User: The target is a rhodanese domain-containing protein from Odontellaceae, possibly a single domain of it: MDLSSKEEVRKAASDPRVVFIDVRSHEEVSLKSLKRPYIHAPCVVTECNRLEEEGEKLVPEKDVPIVLFCRSGRRASKAKEVLQGMGYTNIFNAGGITDLDHLFED

The starting antibody Fv, numbered sequentially along each chain: VH: QVQLQQPGTELVNPGASLKMSCKTSGYTFDDYNMHWVKQTPGQGLEWIGAINPYTGAKSYSQKFKGKATLTTDTSSSTAYMQLSSLTSEDSAVYYCARSENDAMAYWGQGTSVTVSS VL: QIVLTQSPSSLAVSVGEKVTLSCKSSQSLFYSPSHKNLLAWYQQKSGRSPKLLLHWASIRASGVPDRFTGSGSGTDFTLTISSVKAEDLAVYYCQQSEVFPYTFGGGTKLEIK

Modelled complex:
């Protein structure tokens, strides 16, 4: 599992251009979602269809910080591989939504 | 092999509370949401609610808010549902079911609850 | 609340016949971020718990025979059993997972002549 360090994630999250991408299932998002703007692009172990089909429309700039998160980091690692193959260069795997949520509390 | 084990039968008095278990094995408990479903002959299948054991997030059907409480214990890989203030209308079969791919992929055998008068 | 209407409520067929069961939703079940129709089909035999047959409208669960196929999108969905076997005697339910609360159809009882 290719988890980024908490410091890397914190630095990326503080960039005003940051893009958060939730790769969890619809059901998981329905139970709990990030309190900041995010893109929902569900992945399973073998595919990340929305990122593959719409990634360049969703995130036109290849060098903006992208913070991926899921339940624990596995699906986010798959999503990182997909985005790297599409030419994105600044991608962070934040692991789970719970750990990421602490960075944005009021 | 994924298994969800529930007590088979519970006979309870009106007004009491009942906490029923769903003990799981064969997978990582925190990786999947757990659902609870009520089945009666006249009302079919009714979704009660769901819990994410990793985050603690929950959702209930409005009909069951105040009636049902969902909890989990990761150390024992067990999900629980408590029903409060039991009446004869709560007599039913109650299932736990583990979600996967936006569906309920694995089901317990069900707990048959009878509320005696 | 999304209402799922199943038809017929019951039917009886002979072994080897093709069976088509309908599930109609009061709202679209298509979820654009995943490009999936969030509808599942379950089989429940008497005295048993439900068994998942299909998820995302048309994807068979592990171990489900290929005579069970699902089709449809949006609001109209169909479960087809291409050649019914005696063991298919059951009640069949559809269920949506597009929005909480999840809801089930009223079921279709399949009887074998």
């Amino acid at each position: 599992m290719d988890l980024s360090s908490k410091e890397e994630v914190r630095k990326a999250a503080s960039d005003p251009r940051v893009v958060f991408i939730d790769v969890r299932s619809h059901e998981e998002v329905s139970l709990k979602s990030l309190k900041r703007p995010y893109i929902h692009a569900p992945c399973v172990v073998t595919e990340c269809n929305r990122l593959e089909e719409e990634g360049e429309k969703l995130v036109p700039e290849k060098d903006v910080p992208i913070v991926l998160f899921c339940r624990s980091g596995r699906r986010a690692s798959k999503a990182k591989e997909v985005l790297q193959g599409m030419g994105y260069t600044n991608i962070f795997n934040a692991g789970g939504i719970t750990d990421l949520d602490h960075l944005f509390e009021d | 092999q994924v298994q969800l084990q529930q007590p088979g039968t519970e006979l309870v008095n009106p007004g009491a509370s009942l906490k029923m278990s769903c003990k799981t094995s064969g997978y990582t408990f925190d990786d999947y949401n757990m659902h609870w479903v009520k089945q009666t002959p006249g009302q079919g299948l009714e979704w009660i609610g769901a819990i994410n054991p990793y985050t603690g997030a929950k959702s209930y059907s409005q009909k069951f808010k105040g009636k049902a409480t969902l909890t989990t214990d990761t150390s024992s890989s067990t999900a629980y549902m408590q029903l409060s203030s039991l009446t004869s209308e709560d007599s039913a079969v109650y299932y736990c079911a583990r979600s996967e791919n936006d569906a309920m992929a694995y089901w317990g055998q069900g707990t048959s609850v009878t509320v005696s008068s | 609340q999304i209402v799922l209407t199943q038809s017929p409520s019951s039917l009886a067929v002979s072994v080897g016949e093709k069976v088509t069961l309908s599930c109609k939703s009061s709202q679209s079940l298509f979820y654009s971020p995943s490009h999936k129709n969030l509808l599942a089909w379950y089989q429940q035999k008497s005295g048993r718990s439900p068994k998942l047959l299909l998820h995302w409208a048309s994807i068979r669960a592990s171990g489900v025979p290929d005579r069970f196929t699902g089709s449809g999108s949006g609001t109209d969905f169909t479960l087809t059993i291409s050649s019914v076997k005696a063991e298919d005697l059951a009640v069949y339910y559809c269920q949506q997972s597009e929005v909480f609360p999840y809801t089930f159809g009223g079921g279709t009882k399949l009887e074998i002549k």

The structures and binding effects here, however plausible, are computed rather than measured.

Are heavy-chain Tyr32→Asn and Asp102→Asn harmful or helpful?

Expert: Helpful, the predictions say, so this variant becomes the running best. Heavy-chain position 32 gives up only a faint contact with the target's Arg71. Position 102 stays loosely beside the target's His26 and Glu27, so removing its charge may ease repulsion from Glu27, though neither swap is tested alone.

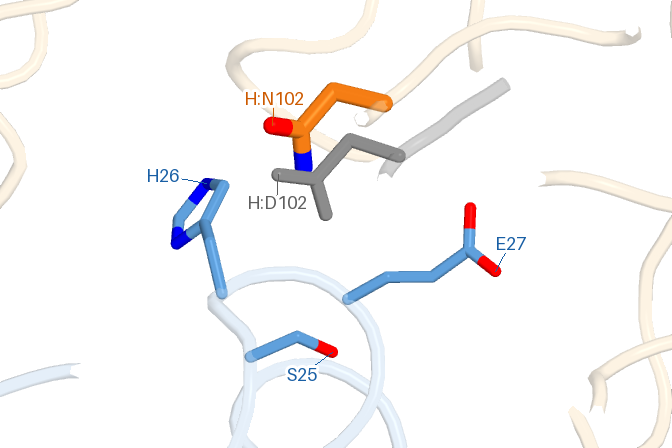
Heavy-chain Asp102→Asn, with the old side chain gray, the new one orange and the target's Ser25, His26 and Glu27 blue. Dashes in these pictures mark polar contacts in a single prediction; the text counts only contacts that most of the models share.

User: What's the binding verdict on heavy-chain Asn102→Glu with light-chain Leu38→Tyr?

Expert: Favorable: stronger predicted binding, and both swaps carry forward. Where Asn102 only grazed the target, Glu102 hydrogen-bonds to Ser25 and the backbone of His26 and Glu27. The charge is back, but a longer side chain probably reaches partners that satisfy it. Tyr38 rests against the target's His26, as the leucine did.

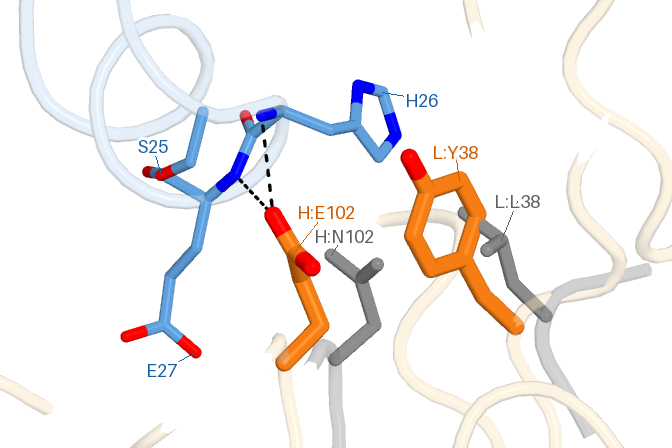
Heavy-chain Asn102→Glu and light-chain Leu38→Tyr with the target's Ser25, His26 and Glu27.

User: Do light-chain Tyr31→Phe and Phe100→Val leave the target bound more firmly than the running best does?

Expert: No, far less firmly, as modelled. Phe31 still lies against the target's His26 and His40, but lacks the hydroxyl that bonded to His40. Val100 hardly reaches the target's Ser30, whereas the phenylalanine covered both Ser30 and Leu31. Either loss could be responsible.

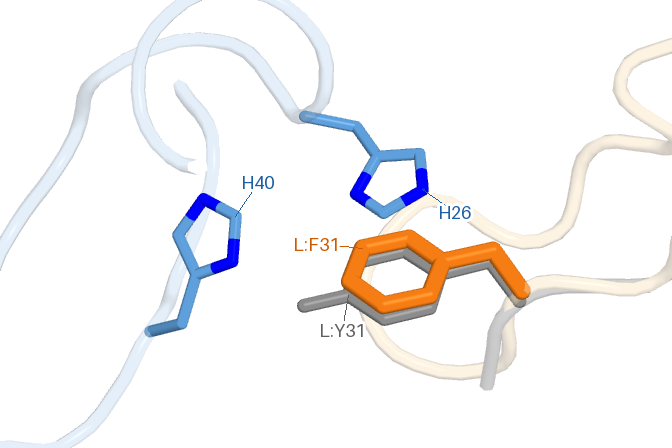
Light-chain Tyr31→Phe with the target's His26 and His40.

User: Would heavy-chain Asn52→Phe and Ala57→Thr be a step backward for this binder?

Expert: Yes, predicted binding worsens sharply. Phe52 settles against the target's Leu31 and Arg71, where the asparagine had just a slight touch on Leu31, and Thr57 keeps the alanine's Leu31 contact. However, heavy-chain Asn33 loses the target's Leu31 and heavy-chain Thr55 loses its Lys32, suggesting that the added bulk displaces neighbors.

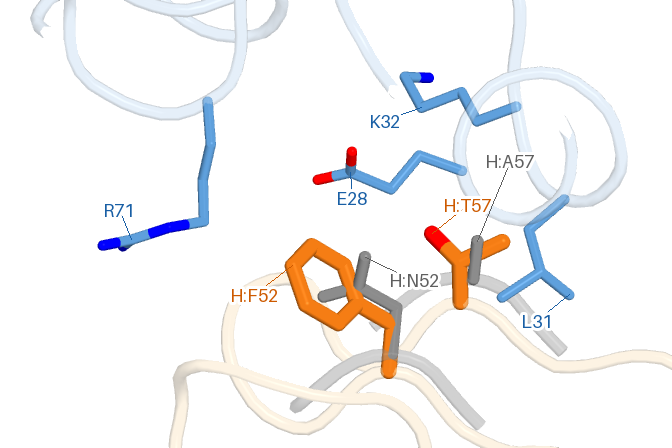
Heavy-chain Ala57→Thr and Asn52→Phe with the target's Glu28, Leu31, Lys32 and Arg71.

User: What's the verdict on light-chain Glu98→Asn and Phe100→Leu?

Expert: Favorable: computed binding improves, making this the running best. Asn98 retains the backbone hydrogen bond to the target's His26 and adds another through its side chain. Leu100 gives up the target's Leu31 but stays against Ser30, so an aromatic ring seems unnecessary there. The extra bond may help, but the swaps share the credit.

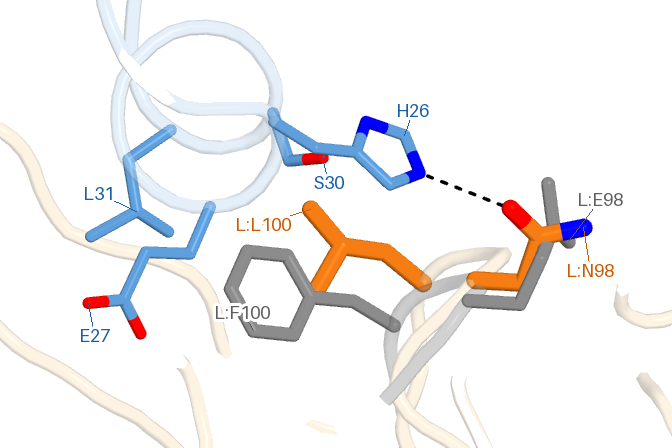
Light-chain Phe100→Leu and Glu98→Asn with the target's His26, Glu27, Ser30 and Leu31.

User: Are light-chain Tyr38→Lys and Ser97→Thr harmful or helpful?

Expert: Very harmful, by prediction. Lys38 trades the tyrosine's packing on the target's His26 for a hydrogen bond, while position 97 skims that histidine before and after. Heavy-chain Glu102 also loses packing on the target's Ser25 and Glu27. His26 may prefer a broad nonpolar surface, which leucine and tyrosine both offer, to a flexible charge.

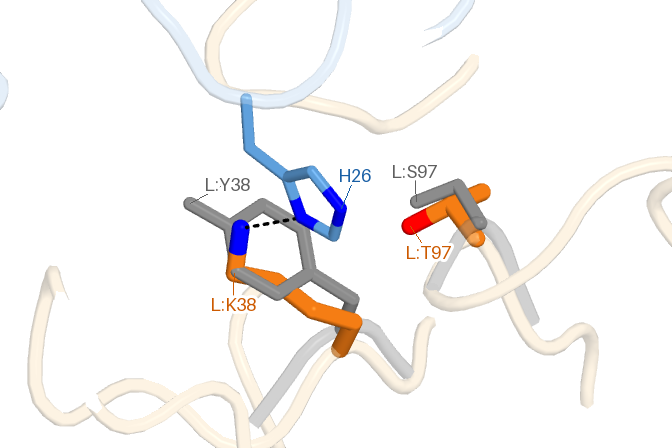
Light-chain Tyr38→Lys and Ser97→Thr with the target's His26.

User: What's the binding verdict on heavy-chain Ala57→Phe with light-chain Tyr31→His?

Expert: Unfavorable: much weaker predicted binding. Phe57 leaves the alanine's place on the target's Leu31 for Lys32, Ile97 and Thr98. His31 packs against and hydrogen-bonds to the target's His26, but abandons His40. Both replacements of light-chain Tyr31 lose the His40 bond, which hints that it matters, although each comes with another swap.

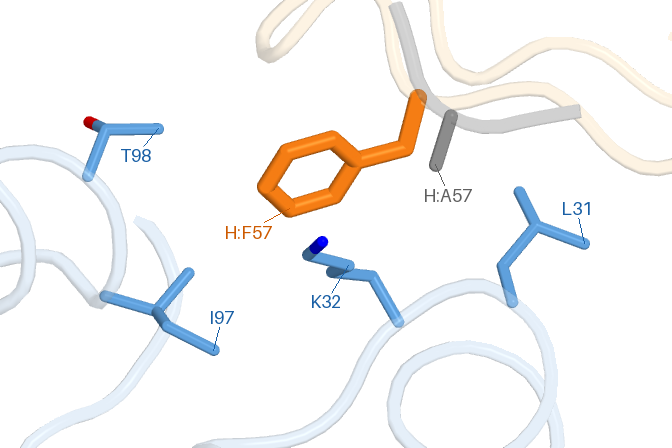
Heavy-chain Ala57→Phe with the target's Leu31, Lys32, Ile97 and Thr98.

User: Do heavy-chain Tyr54→Glu and Ser99→Arg give a firmer hold than the running best?

Expert: No, a much looser one in the prediction, despite two new salt bridges. Glu54 pairs with the target's Arg71, replacing the tyrosine's packing, and Arg99 pairs with the target's Glu27, replacing the serine's hydrogen bond. Meanwhile heavy-chain Thr55 and Ala57 lose their packing. The charge pairs may not repay the cost of shedding water and accommodating arginine.

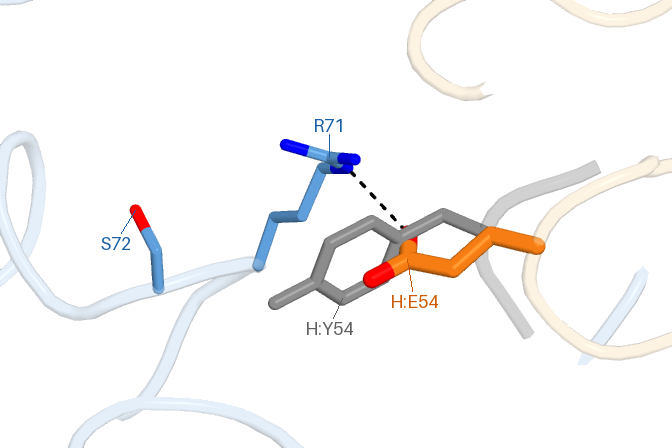
Heavy-chain Tyr54→Glu with the target's Arg71 and Ser72.

User: Would heavy-chain Ser59→Thr and light-chain Ser34→Thr be a step backward?

Expert: Yes, modelled binding falls steeply. Each added methyl turns a glancing contact into packing, Thr59 on the target's Leu31 and Thr34 on its Pro42. Light-chain Pro33 loses the target's His40, but the contacts don't really explain so large a drop.

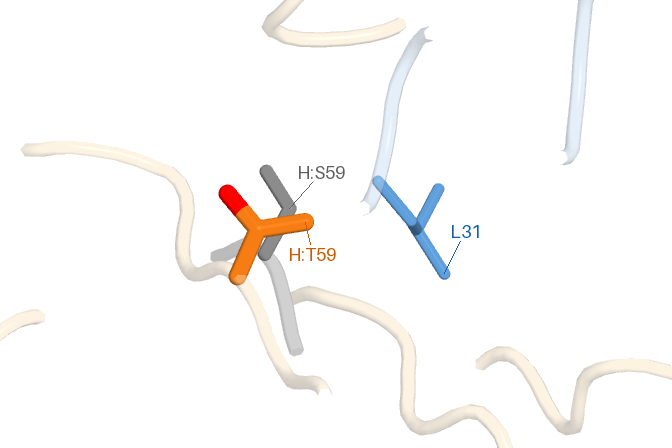
Heavy-chain Ser59→Thr with the target's Leu31.

User: What's the verdict on light-chain Pro33→Tyr and Leu100→Val?

Expert: Unfavorable, with far weaker binding expected. Tyr33 keeps the proline's contacts with the target's His40 and Arg50 and adds Pro42, but may sacrifice the loop's rigidity. Val100 nearly loses the target's Ser30, which leucine packs against. Both variants carrying this valine fare poorly, so it may be too short.

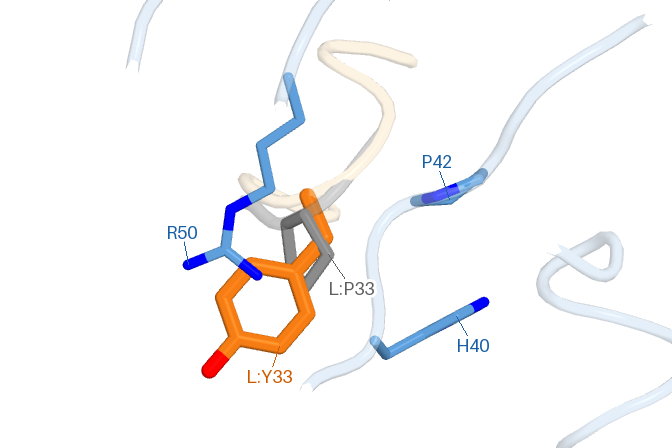
Light-chain Pro33→Tyr with the target's His40, Pro42 and Arg50.

User: Are heavy-chain Ala50→Val and light-chain Pro33→Ser harmful or helpful?

Expert: Harmful, according to the predictions. Val50 presses against the target's Leu31, which alanine only brushed. Ser33 stays on the target's His40 and exchanges packing on Arg50 for a hydrogen bond. A looser loop without proline, or crowding at Leu31, could outweigh those additions.

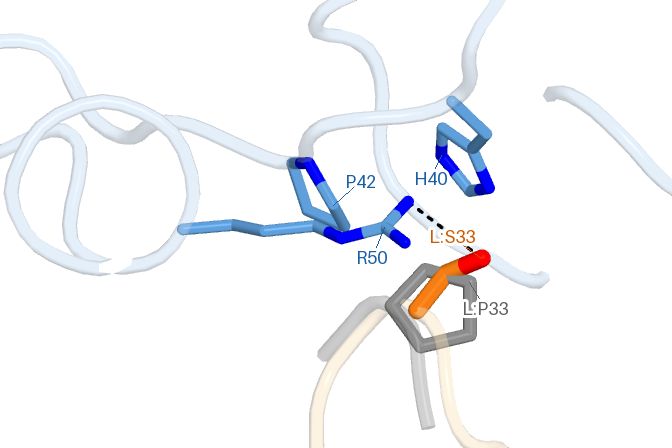
Light-chain Pro33→Ser with the target's His40, Pro42 and Arg50.

User: What's the binding verdict on heavy-chain Thr55→Asp and Glu102→Asp?

Expert: Unfavorable: weaker computed binding. Asp55 largely loses the threonine's packing on the target's Lys32 and Thr98. Asp102, one carbon shorter than glutamate, keeps the bond to the backbone of the target's Glu27, loses the one to His26, and sits near Glu27's negative charge. An acid here apparently needs glutamate's reach.

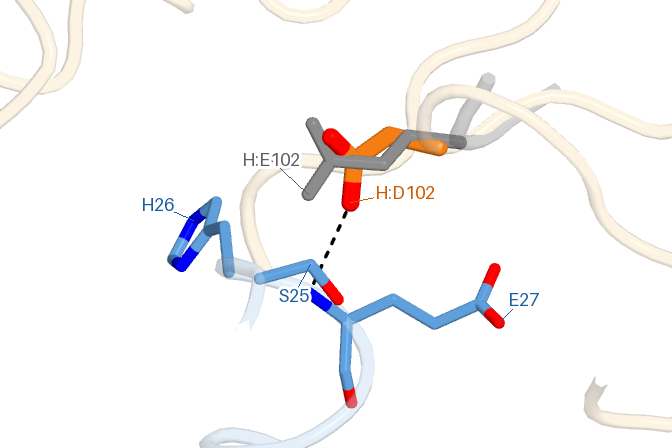
Heavy-chain Glu102→Asp with the target's Ser25, His26 and Glu27.

User: Do heavy-chain Tyr54→Asn and Ser99→His hold the target more firmly than the running best does?

Expert: No, much less firmly, by prediction. Asn54 scarcely meets the target's Arg71, which the tyrosine lay against, and heavy-chain Asp31 loses its salt bridge to that arginine. His99 touches the target's Glu27 without the serine's hydrogen bond. These positions only ever change together, so the ring, the small serine or both may matter.

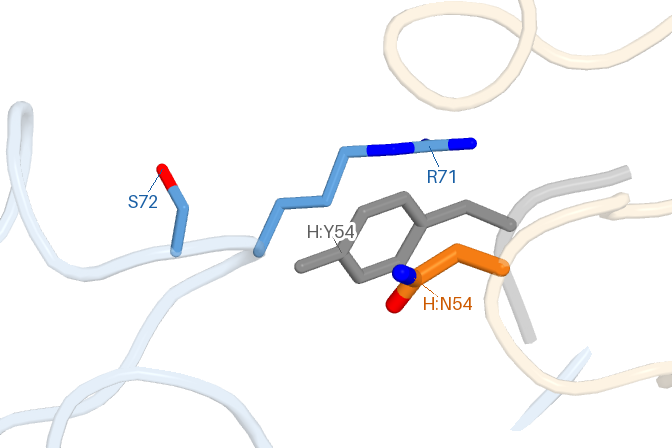
Heavy-chain Tyr54→Asn with the target's Arg71 and Ser72.

User: Would heavy-chain Glu102→Ile and light-chain Pro33→Val be a step backward?

Expert: Yes, a large predicted one, and the variant can't be placed reliably on the target, so its contacts are unknown. Isoleucine's side chain cannot make glutamate's hydrogen bonds to the backbone of the target's His26 and Glu27, and valine lacks the ring that proline sets against His40 and Arg50. Either might unsettle the complex.

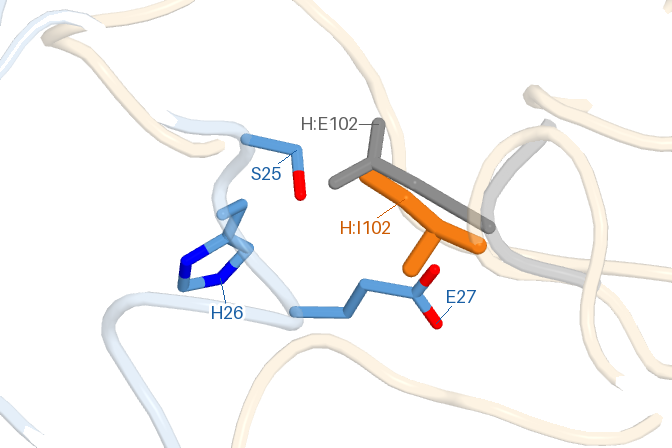
Heavy-chain Glu102→Ile, laid onto the earlier design's pose, with the target's Ser25, His26 and Glu27.

User: What's the verdict on light-chain His35→Lys and Asn98→Arg?

Expert: Neutral. Predicted binding is about the same, so the running best stands. Lys35 forms a salt bridge with the target's Glu53, where histidine had no steady partner. Arg98 keeps the backbone bond to the target's His26 but loses asparagine's side-chain bond. Gain and loss may cancel, or both may be minor.

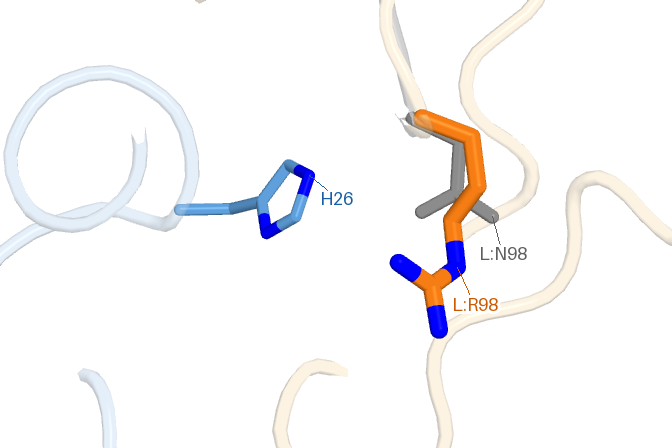
Light-chain Asn98→Arg with the target's His26.

User: Which design is best overall, and what does this target want?

Expert: The best combines heavy-chain Tyr32→Asn and Asp102→Glu with light-chain Leu38→Tyr, Glu98→Asn and Phe100→Leu. It is predicted to bind far better than the start, with a confidently modelled interface.

Its sequence: VH: QVQLQQPGTELVNPGASLKMSCKTSGYTFDDNNMHWVKQTPGQGLEWIGAINPYTGAKSYSQKFKGKATLTTDTSSSTAYMQLSSLTSEDSAVYYCARSENEAMAYWGQGTSVTVSS VL: QIVLTQSPSSLAVSVGEKVTLSCKSSQSLFYSPSHKNYLAWYQQKSGRSPKLLLHWASIRASGVPDRFTGSGSGTDFTLTISSVKAEDLAVYYCQQSNVLPYTFGGGTKLEIK

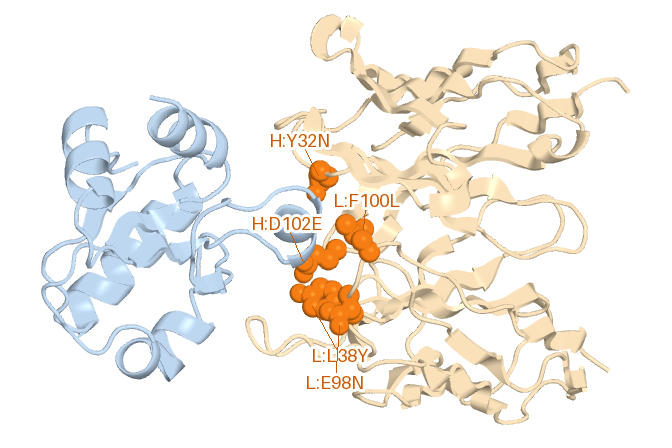
The whole final complex, with the target pale blue, the binder pale orange and side chains that differ from the start as orange spheres.

Since the swaps come in pairs, preferences at single positions are inferences. Around the target's Ser25, His26 and Glu27, the predictions favor heavy-chain Glu102, long enough to bond to the backbone, and a small hydrogen-bonding heavy-chain Ser99. The target's His26 suits packing from light-chain Tyr38 and bonds from light-chain Asn98, though that last position seems tolerant.

The predictions also favor light-chain Tyr31 for its hydroxyl bond to the target's His40, rigid light-chain Pro33 against His40 and Arg50, and light-chain Leu100, long enough to reach Ser30. The target's Arg71 is held by the ring of heavy-chain Tyr54, the charge of heavy-chain Asp31 and the backbone of heavy-chain Asp30. Compact heavy-chain Thr55 and Ala57 suit the target's Leu31, Lys32 and Thr98.

The predictions argue against adding bulk around the target's Leu31, shortening the side chain at heavy-chain 102 or light-chain 100, replacing light-chain Pro33, and trading aromatic packing for charged contacts.